Q: The target is a putative metal-dependent protease of the PAD1/JAB1 superfamily, from Cyanophyceae.

Target sequence: MQYLYTLDQDSIRELDDILSTDLVAKIYAQAHSSYPDECCGLLLKQGIRPCTNILNDLHKADPLTYPRNAAEGFVFSSEDALFLSKNINSDNPVKIIYHSHPDVGAYFSDEDKQNALFDGEPIYPVDHLVIDVQSSGVVCSKLFRFINGDYKLIAILPGNNDK

Starting minibinder: MKVKYELSPDGILKVDIDGKEKFTFDFKKGKANAAVFELDGRYYQLLVKLPKKTKVKIKVEPLPEVN

In silico complex, binder last:
Amino acid sequence: MQYLYTLDQDSIRELDDILSTDLVAKIYAQAHSSYPDECCGLLLKQGIRPCTNILNDLHKADPLTYPRNAAEGFVFSSEDALFLSKNINSDNPVKIIYHSHPDVGAYFSDEDKQNALFDGEPIYPVDHLVIDVQSSGVVCSKLFRFINGDYKLIAILPGNNDK
Amino acid sequence: MKVKYELSPDGILKVDIDGKEKFTFDFKKGKANAAVFELDGRYYQLLVKLPKKTKVKIKVEPLPEVN
Repeated sequence: MQYLYTLDQDSIRELDDILSTDLVAKIYAQAHSSYPDECCGLLLKQGIRPCTNILNDLHKADPLTYPRNAAEGFVFSSEDALFLSKNINSDNPVKIIYHSHPDVGAYFSDEDKQNALFDGEPIYPVDHLVIDVQSSGVVCSKLFRFINGDYKLIAILPGNNDK
Repeated sequence: MKVKYELSPDGILKVDIDGKEKFTFDFKKGKANAAVFELDGRYYQLLVKLPKKTKVKIKVEPLPEVN
């Protein structure tokens, strides 16, 4: 993988073991197919698990509790959340949680951080990939890692609009 | 729902929920600080933290579901 940015050159081997060109292409296809809704999923040591964003269903059923729709956020299905929980230290562990941001850029928002943390600590020891997706395709994606008390940008991956 | 816990001197947390679901957390790097479980037909999230060696924080909440 040719990264547009990496925080540390020593991390490139680690990232290349996880972020294959083929898996990233599948993630980008999911993000583009879900546009203008956010997609979500899991990148495992080997392979990906595309997940179901149930936020549209939650919004329709209870708009007072869930005022945002799937274009503005994501919520894993209970089955996907269970899979994540059971596969942190399995033979094929979850390494990255990914989701897309339609038309708003690949940043790790305060809401994303709040959902990833319990009392200021990550609930799972995983990185987060945010995909900047537009109607024409993926602009780029950004990988975030919890370092020294906050999520920091550790890599930028090229989109599929760079031809 | 009755949540019981025991924190060992070694910093290992054991959580028991209604005597039916049991979890162990060791707070080592690379370990989860959460678990998801199903109880009586509903999905829940258990969240734990050890901010200090003897002070634990525990939260159990239902996962979002369409009903």

A: All structures and binding outcomes here are predictions from modelled interfaces, not measurements.

Q: Is the V48R mutant predicted to retain less affinity for the target than the starting design?

A: Yes, far less. Binder position 48, on strand 5, only grazes the target's Phe118, whether it holds valine or arginine. Elsewhere, the binder's Ala34 loses the target's Ile123, and its Tyr43 loses the target's Leu82. A long, charged side chain may unsettle the strand and so disturb the interface indirectly.

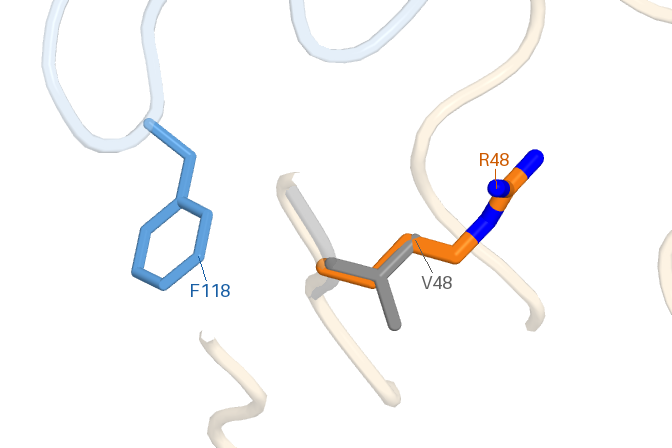
V48R beside the target's Phe118, with the old side chain in gray, the new one in orange and target residues in blue. Throughout, dashed lines are the polar contacts of just the one model drawn; the text goes by what most predictions agree on, which may be fewer bonds.

Q: Were the binder to carry V36I, how would it fare?

A: Likely far worse. The binder's Val36, on strand 4, rests against the target's helical residues Ala81, Leu82 and Ser85, and its backbone hydrogen-bonds to Ser85. Isoleucine keeps all of this, though the binder's Asn33 stops packing against the target's Ile123. The site may be too snug for an extra carbon.

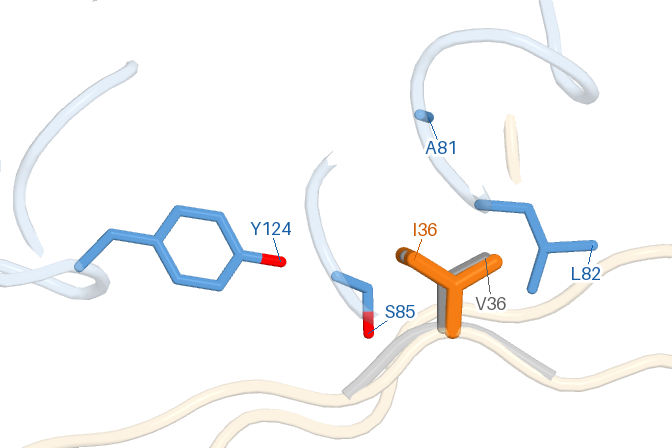
V36I with the target's Ala81, Leu82, Ser85 and Tyr124.

Q: With G30A, would predicted binding get stronger?

A: No, it would weaken. Gly30, in a binder loop, brushes the target's Asn89 and Pro125, whereas alanine makes no lasting contact. The binder's Asn33 again loses its packing with the target's Ile123. Glycine allows backbone angles that alanine resists, and this loop may need them.

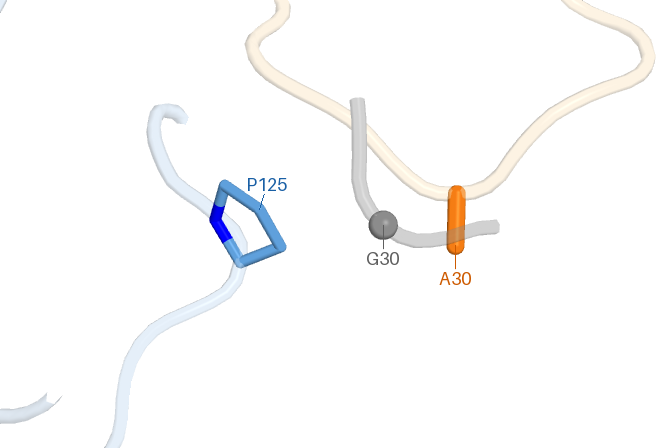
G30A near the target's Pro125.

Q: Tell me whether N33R affects predicted binding.

A: It doesn't appear to. The binder's Asn33, on strand 4, hydrogen-bonds to the backbone of the target's Pro122 and meets its Ile123 through both packing and a backbone-to-backbone hydrogen bond. Arginine only skims Ile123. Meanwhile the binder's Ala32 leaves the target's Ile88 and Tyr124 for its Glu121, so gains and losses may cancel. The starting design remains the working design.

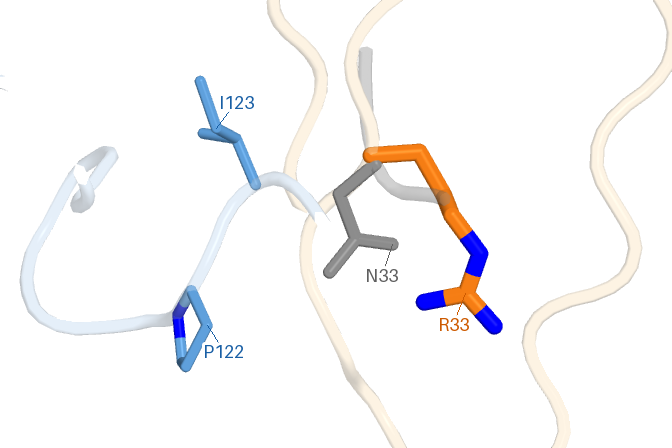
N33R with the target's Pro122 and Ile123.

Q: Should I expect E65I to boost binding?

A: No, expect about the same. Glu65, in the binder's tail, lightly touches the target's Leu58 and Ser78, and isoleucine grazes only Leu58, so neither offers much grip. Farther off, the binder's Lys31 and Ala32 gain the target's Glu121, while Ala32 loses the target's Ile88 and Tyr124. The binder's Asn33 also loses its bond to the target's Pro122. The substitution is not kept.

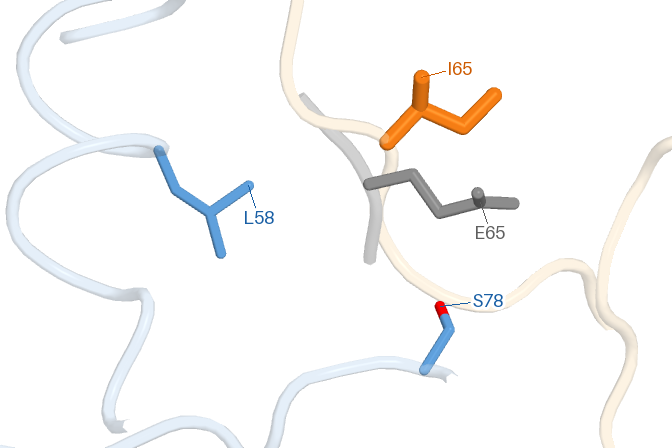
E65I with the target's Leu58 and Ser78.

Q: Pick the word for the N33Q mutant's predicted binding: stronger or weaker?

A: Stronger. Glutamine gives up asparagine's hydrogen bonds to the target's Pro122 and Ile123, and only brushes Ile123. The binder's Lys31 and Ala32 settle against the target's Glu121, with Ala32 leaving the target's Ile88 and Tyr124. Similar shifts brought no benefit in the last two mutants, so the contacts alone don't explain the gain. N33Q enters the working design.

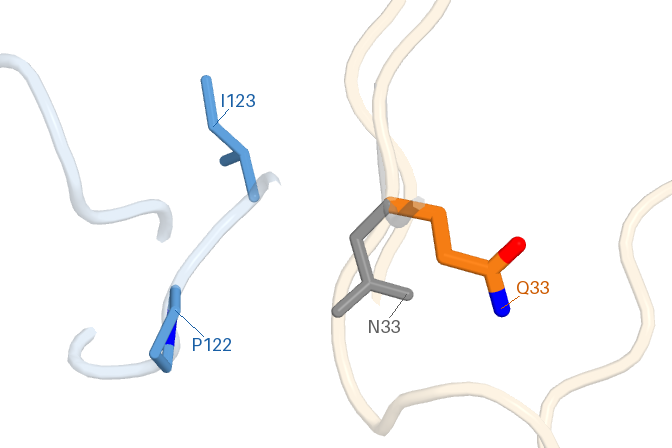
N33Q with the target's Pro122 and Ile123.

Q: Is the A32P mutant predicted to hold less affinity than the working design?

A: Yes, much less. On strand 4, proline lies against the target's Tyr124, whereas alanine met its Glu121. The binder's Gln33 gains a backbone bond with the target's Ile123, but its Lys31 loses Glu121 and its Ala34 stops packing against Ile123. Proline's rigid ring probably reshapes this stretch of backbone.

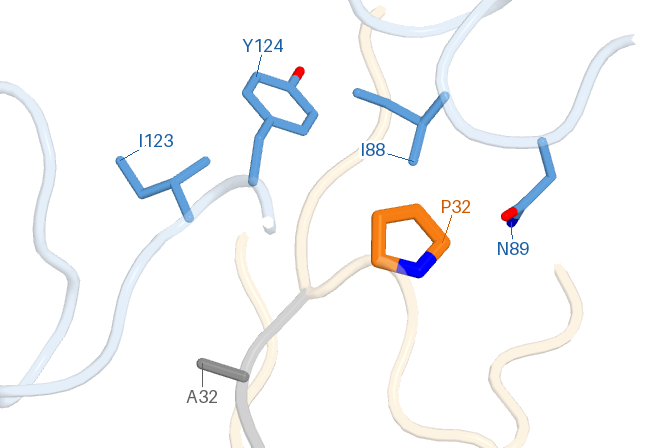
A32P, with the old binder laid onto the new pose, among the target's Ile88, Asn89, Ile123 and Tyr124.

Q: How would the binder fare with L47S?

A: Likely better than the working design. The binder's Leu47, on strand 5, touches the target's Phe118 and Ile123, and serine keeps only Phe118. Giving up a hydrophobic contact usually costs something, so perhaps leucine crowds this spot and a small, neutral side chain fits more easily. L47S is carried forward alongside N33Q.

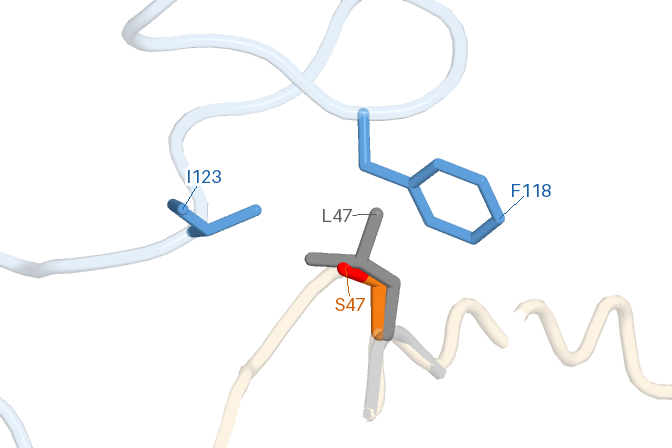
L47S with the target's Phe118 and Ile123.

Q: Would K59R strengthen predicted binding?

A: No, it would stay about the same. At binder position 59, on strand 6, both lysine and arginine lie against the target's Phe118. Each offers a long, positively charged side chain that suits an aromatic ring, which may make them interchangeable. Lysine stays.

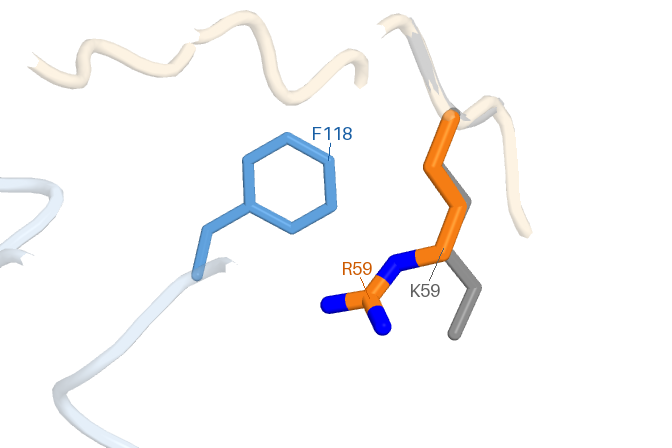
K59R beside the target's Phe118.

Q: Does A34P affect predicted binding?

A: It seems to: binding weakens sharply. The binder's Ala34, on strand 4, nestles against the target's Ile123 and Tyr124. The proline mutant has no reliably modelled placement, so its contacts are unknown. Proline lacks a backbone NH and fits strands poorly, which is a plausible cause.

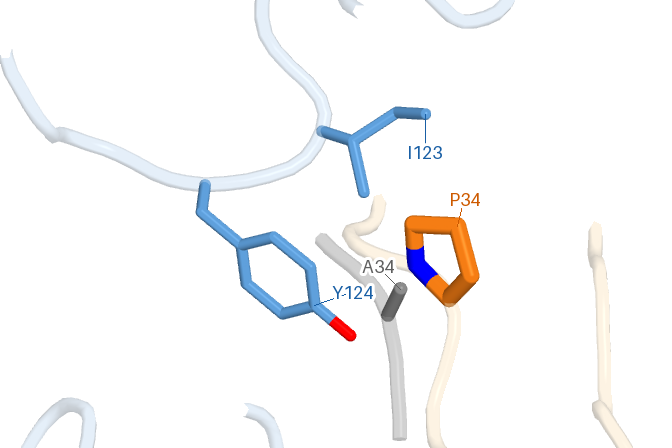
A34P with the target's Ile123 and Tyr124.

Q: Should I expect a boost from S47D?

A: No, expect a decline. Like serine, aspartate at binder position 47 contacts the target's Phe118. However, it puts a negative charge beside an aromatic ring, on a target loop that already carries Asp119 and Glu121. That charge is probably unwelcome, and serine stays.

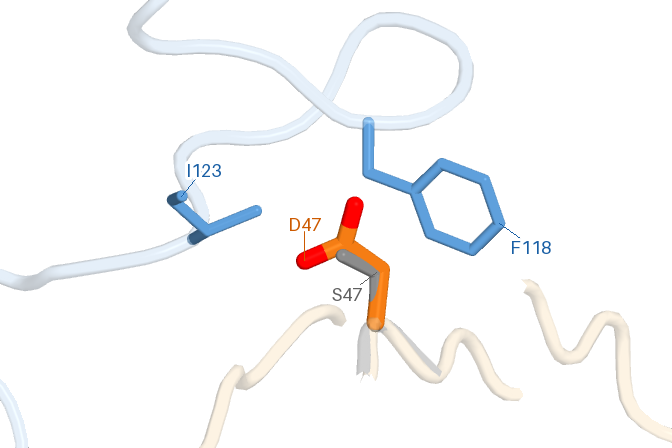
S47D with the target's Phe118 and Ile123.

Q: Is the Q33G mutant's predicted binding stronger or weaker?

A: Weaker. Glycine, like glutamine, makes only glancing contact with the target's Ile123, and the binder's Ala34 even gains a backbone bond with that residue. The contacts don't account for the decline, though glycine's flexibility could loosen strand 4.

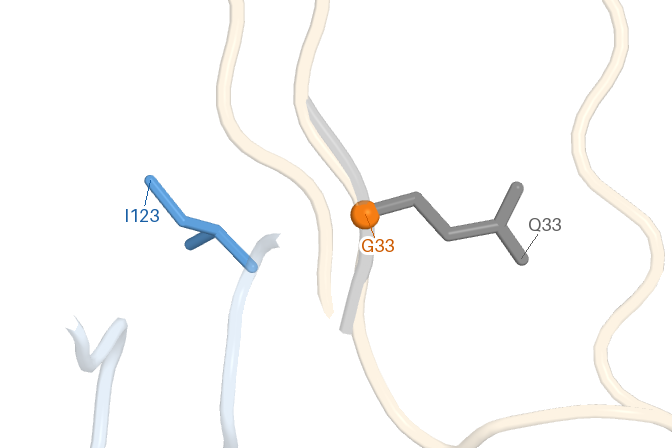
Q33G beside the target's Ile123.

Q: Does the K31V mutant retain less predicted affinity than the working design?

A: Yes, far less. Lys31, in a binder loop, leans against the target's Glu121, and valine does too. No salt bridge is modelled for the lysine, but its positive charge may still complement this acidic patch. A branched valine could also strain the loop.

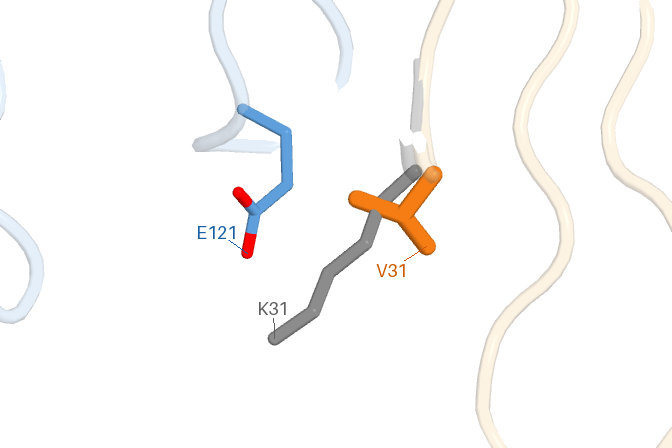
K31V beside the target's Glu121.

Q: Were the binder to carry V48W, how would it compare?

A: Likely far worse than the working design. Tryptophan, like valine, scarcely reaches the target's Phe118. The binder's Lys31 and Ala32 leave the target's Glu121 for its Pro125 and Ile88 respectively, and the binder's Gln33 gains a backbone bond with the target's Ile123. Both large replacements at position 48 fare badly, suggesting that valine supports the binder's own fold.

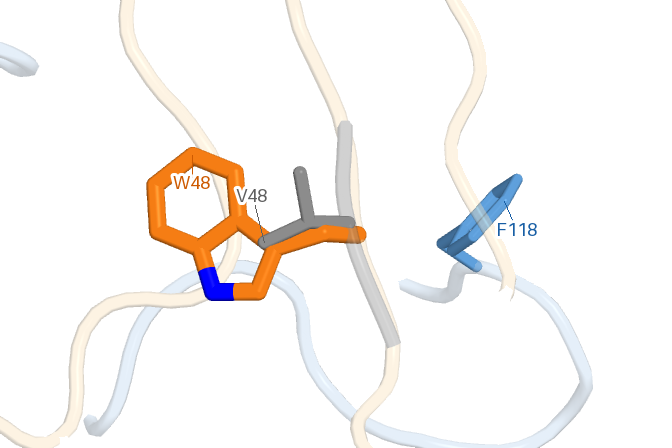
V48W beside the target's Phe118.

Q: If the binder carried Q33H, would predicted binding get stronger?

A: No, it would weaken greatly. Where glutamine only brushes the target's Ile123, histidine packs against it, and binder residues 33 and 34 both form backbone bonds with it. But the binder's Lys31 and Ala32 lose the target's Glu121, with Ala32 returning to the target's Ile88 and Tyr124. Losing Glu121 may contribute, although the glycine mutant keeps that contact and still declines. Added hydrogen bonds here are no guarantee of improvement.

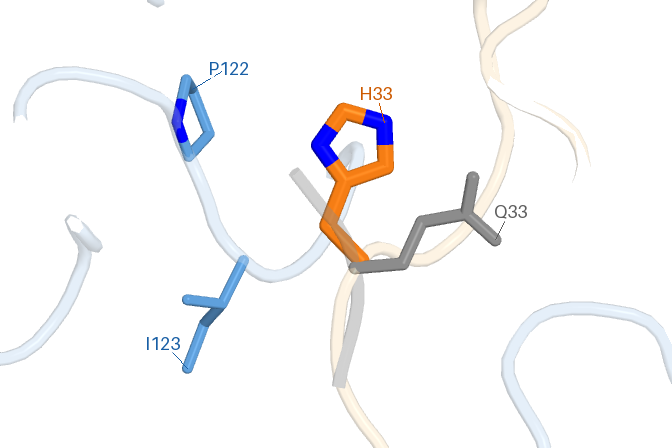
Q33H with the target's Pro122 and Ile123.

Q: Tell me whether V36P changes predicted binding.

A: It seems to: binding falls steeply. Valine fits against the target's Ala81, Leu82 and Ser85, whereas the proline mutant cannot be positioned with any certainty. Proline may distort strand 4 and disrupt the backbone bond to Ser85. Since isoleucine also fares badly, the site seems sensitive to both side-chain size and backbone shape.

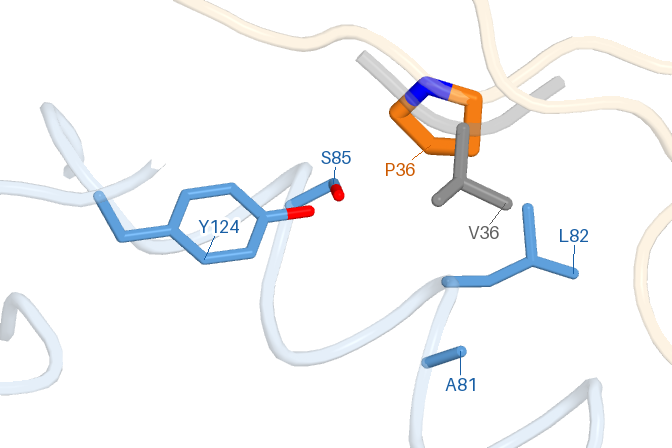
V36P with the target's Ala81, Leu82, Ser85 and Tyr124.

Q: Should I expect E65I to boost binding in the present working design?

A: No, expect a decline. Glutamate grazes the target's Leu58, while isoleucine reaches its Asn115. The binder's Val66 trades the target's Asp57 for its Leu55, Tyr66 and Val75. The binder's Tyr43 loses the target's Leu82, and its Leu63 loses the target's Ser78. The tail seems to shift at the expense of these helix contacts. The same substitution was neutral earlier, so its effect apparently depends on the rest of the binder.

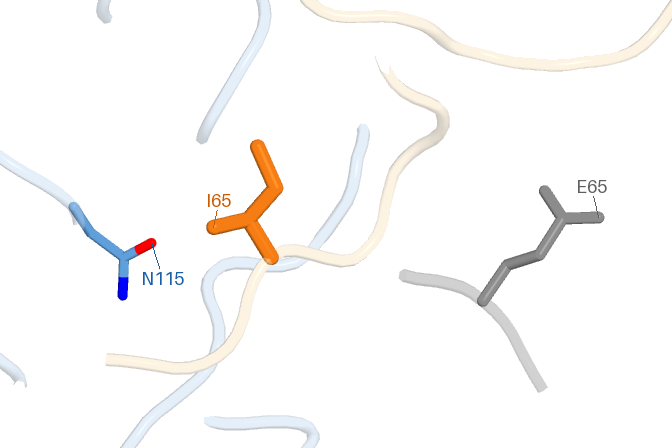
E65I, with the old binder laid onto the new pose, near the target's Asn115.

Q: Which design comes out best overall?

A: The one carrying N33Q and L47S. It is predicted to bind far better than the starting design, and its interface is modelled with confidence.

Final sequence: MKVKYELSPDGILKVDIDGKEKFTFDFKKGKAQAAVFELDGRYYQLSVKLPKKTKVKIKVEPLPEVN

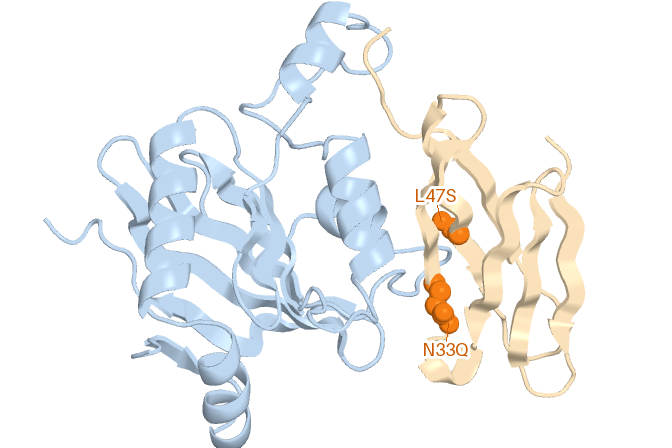
The whole final complex, with the target in pale blue, the binder in pale orange and the side chains changed by N33Q and L47S as orange spheres.

Q: What does this target want from a binder?

A: Along the target's loop from Phe118 to Tyr124, the predictions favor positive charges and compact side chains. The binder's Lys31 and Ala32 meet Glu121, its Ala34 fits against Ile123 and Tyr124, and its Lys49 and Lys57 flank Phe118 and form salt bridges with Asp119. Beside Phe118, binder position 47 does best with small, neutral serine, and position 59 accepts lysine or arginine. Glutamine is the best residue tried at 33, despite little direct contact.

The target's helices and nearby loops receive mostly hydrophobic side chains. The binder's Val36 covers Ala81, Leu82 and Ser85, its Tyr43 meets Ser78 and Leu82, and its Leu63, Pro64 and Val66 extend the interface from Ser78 toward Leu58. Of these only Val36 is varied, so the others' importance is inferred from contacts alone, as it is for the binder's Lys49 and Lys57.

In the binder, the predictions favor keeping Gly30, Lys31 and Glu65. They also favor avoiding proline at 32, 34 or 36, larger side chains at 36 or 48, glycine or histidine at 33, and a negative charge at 47.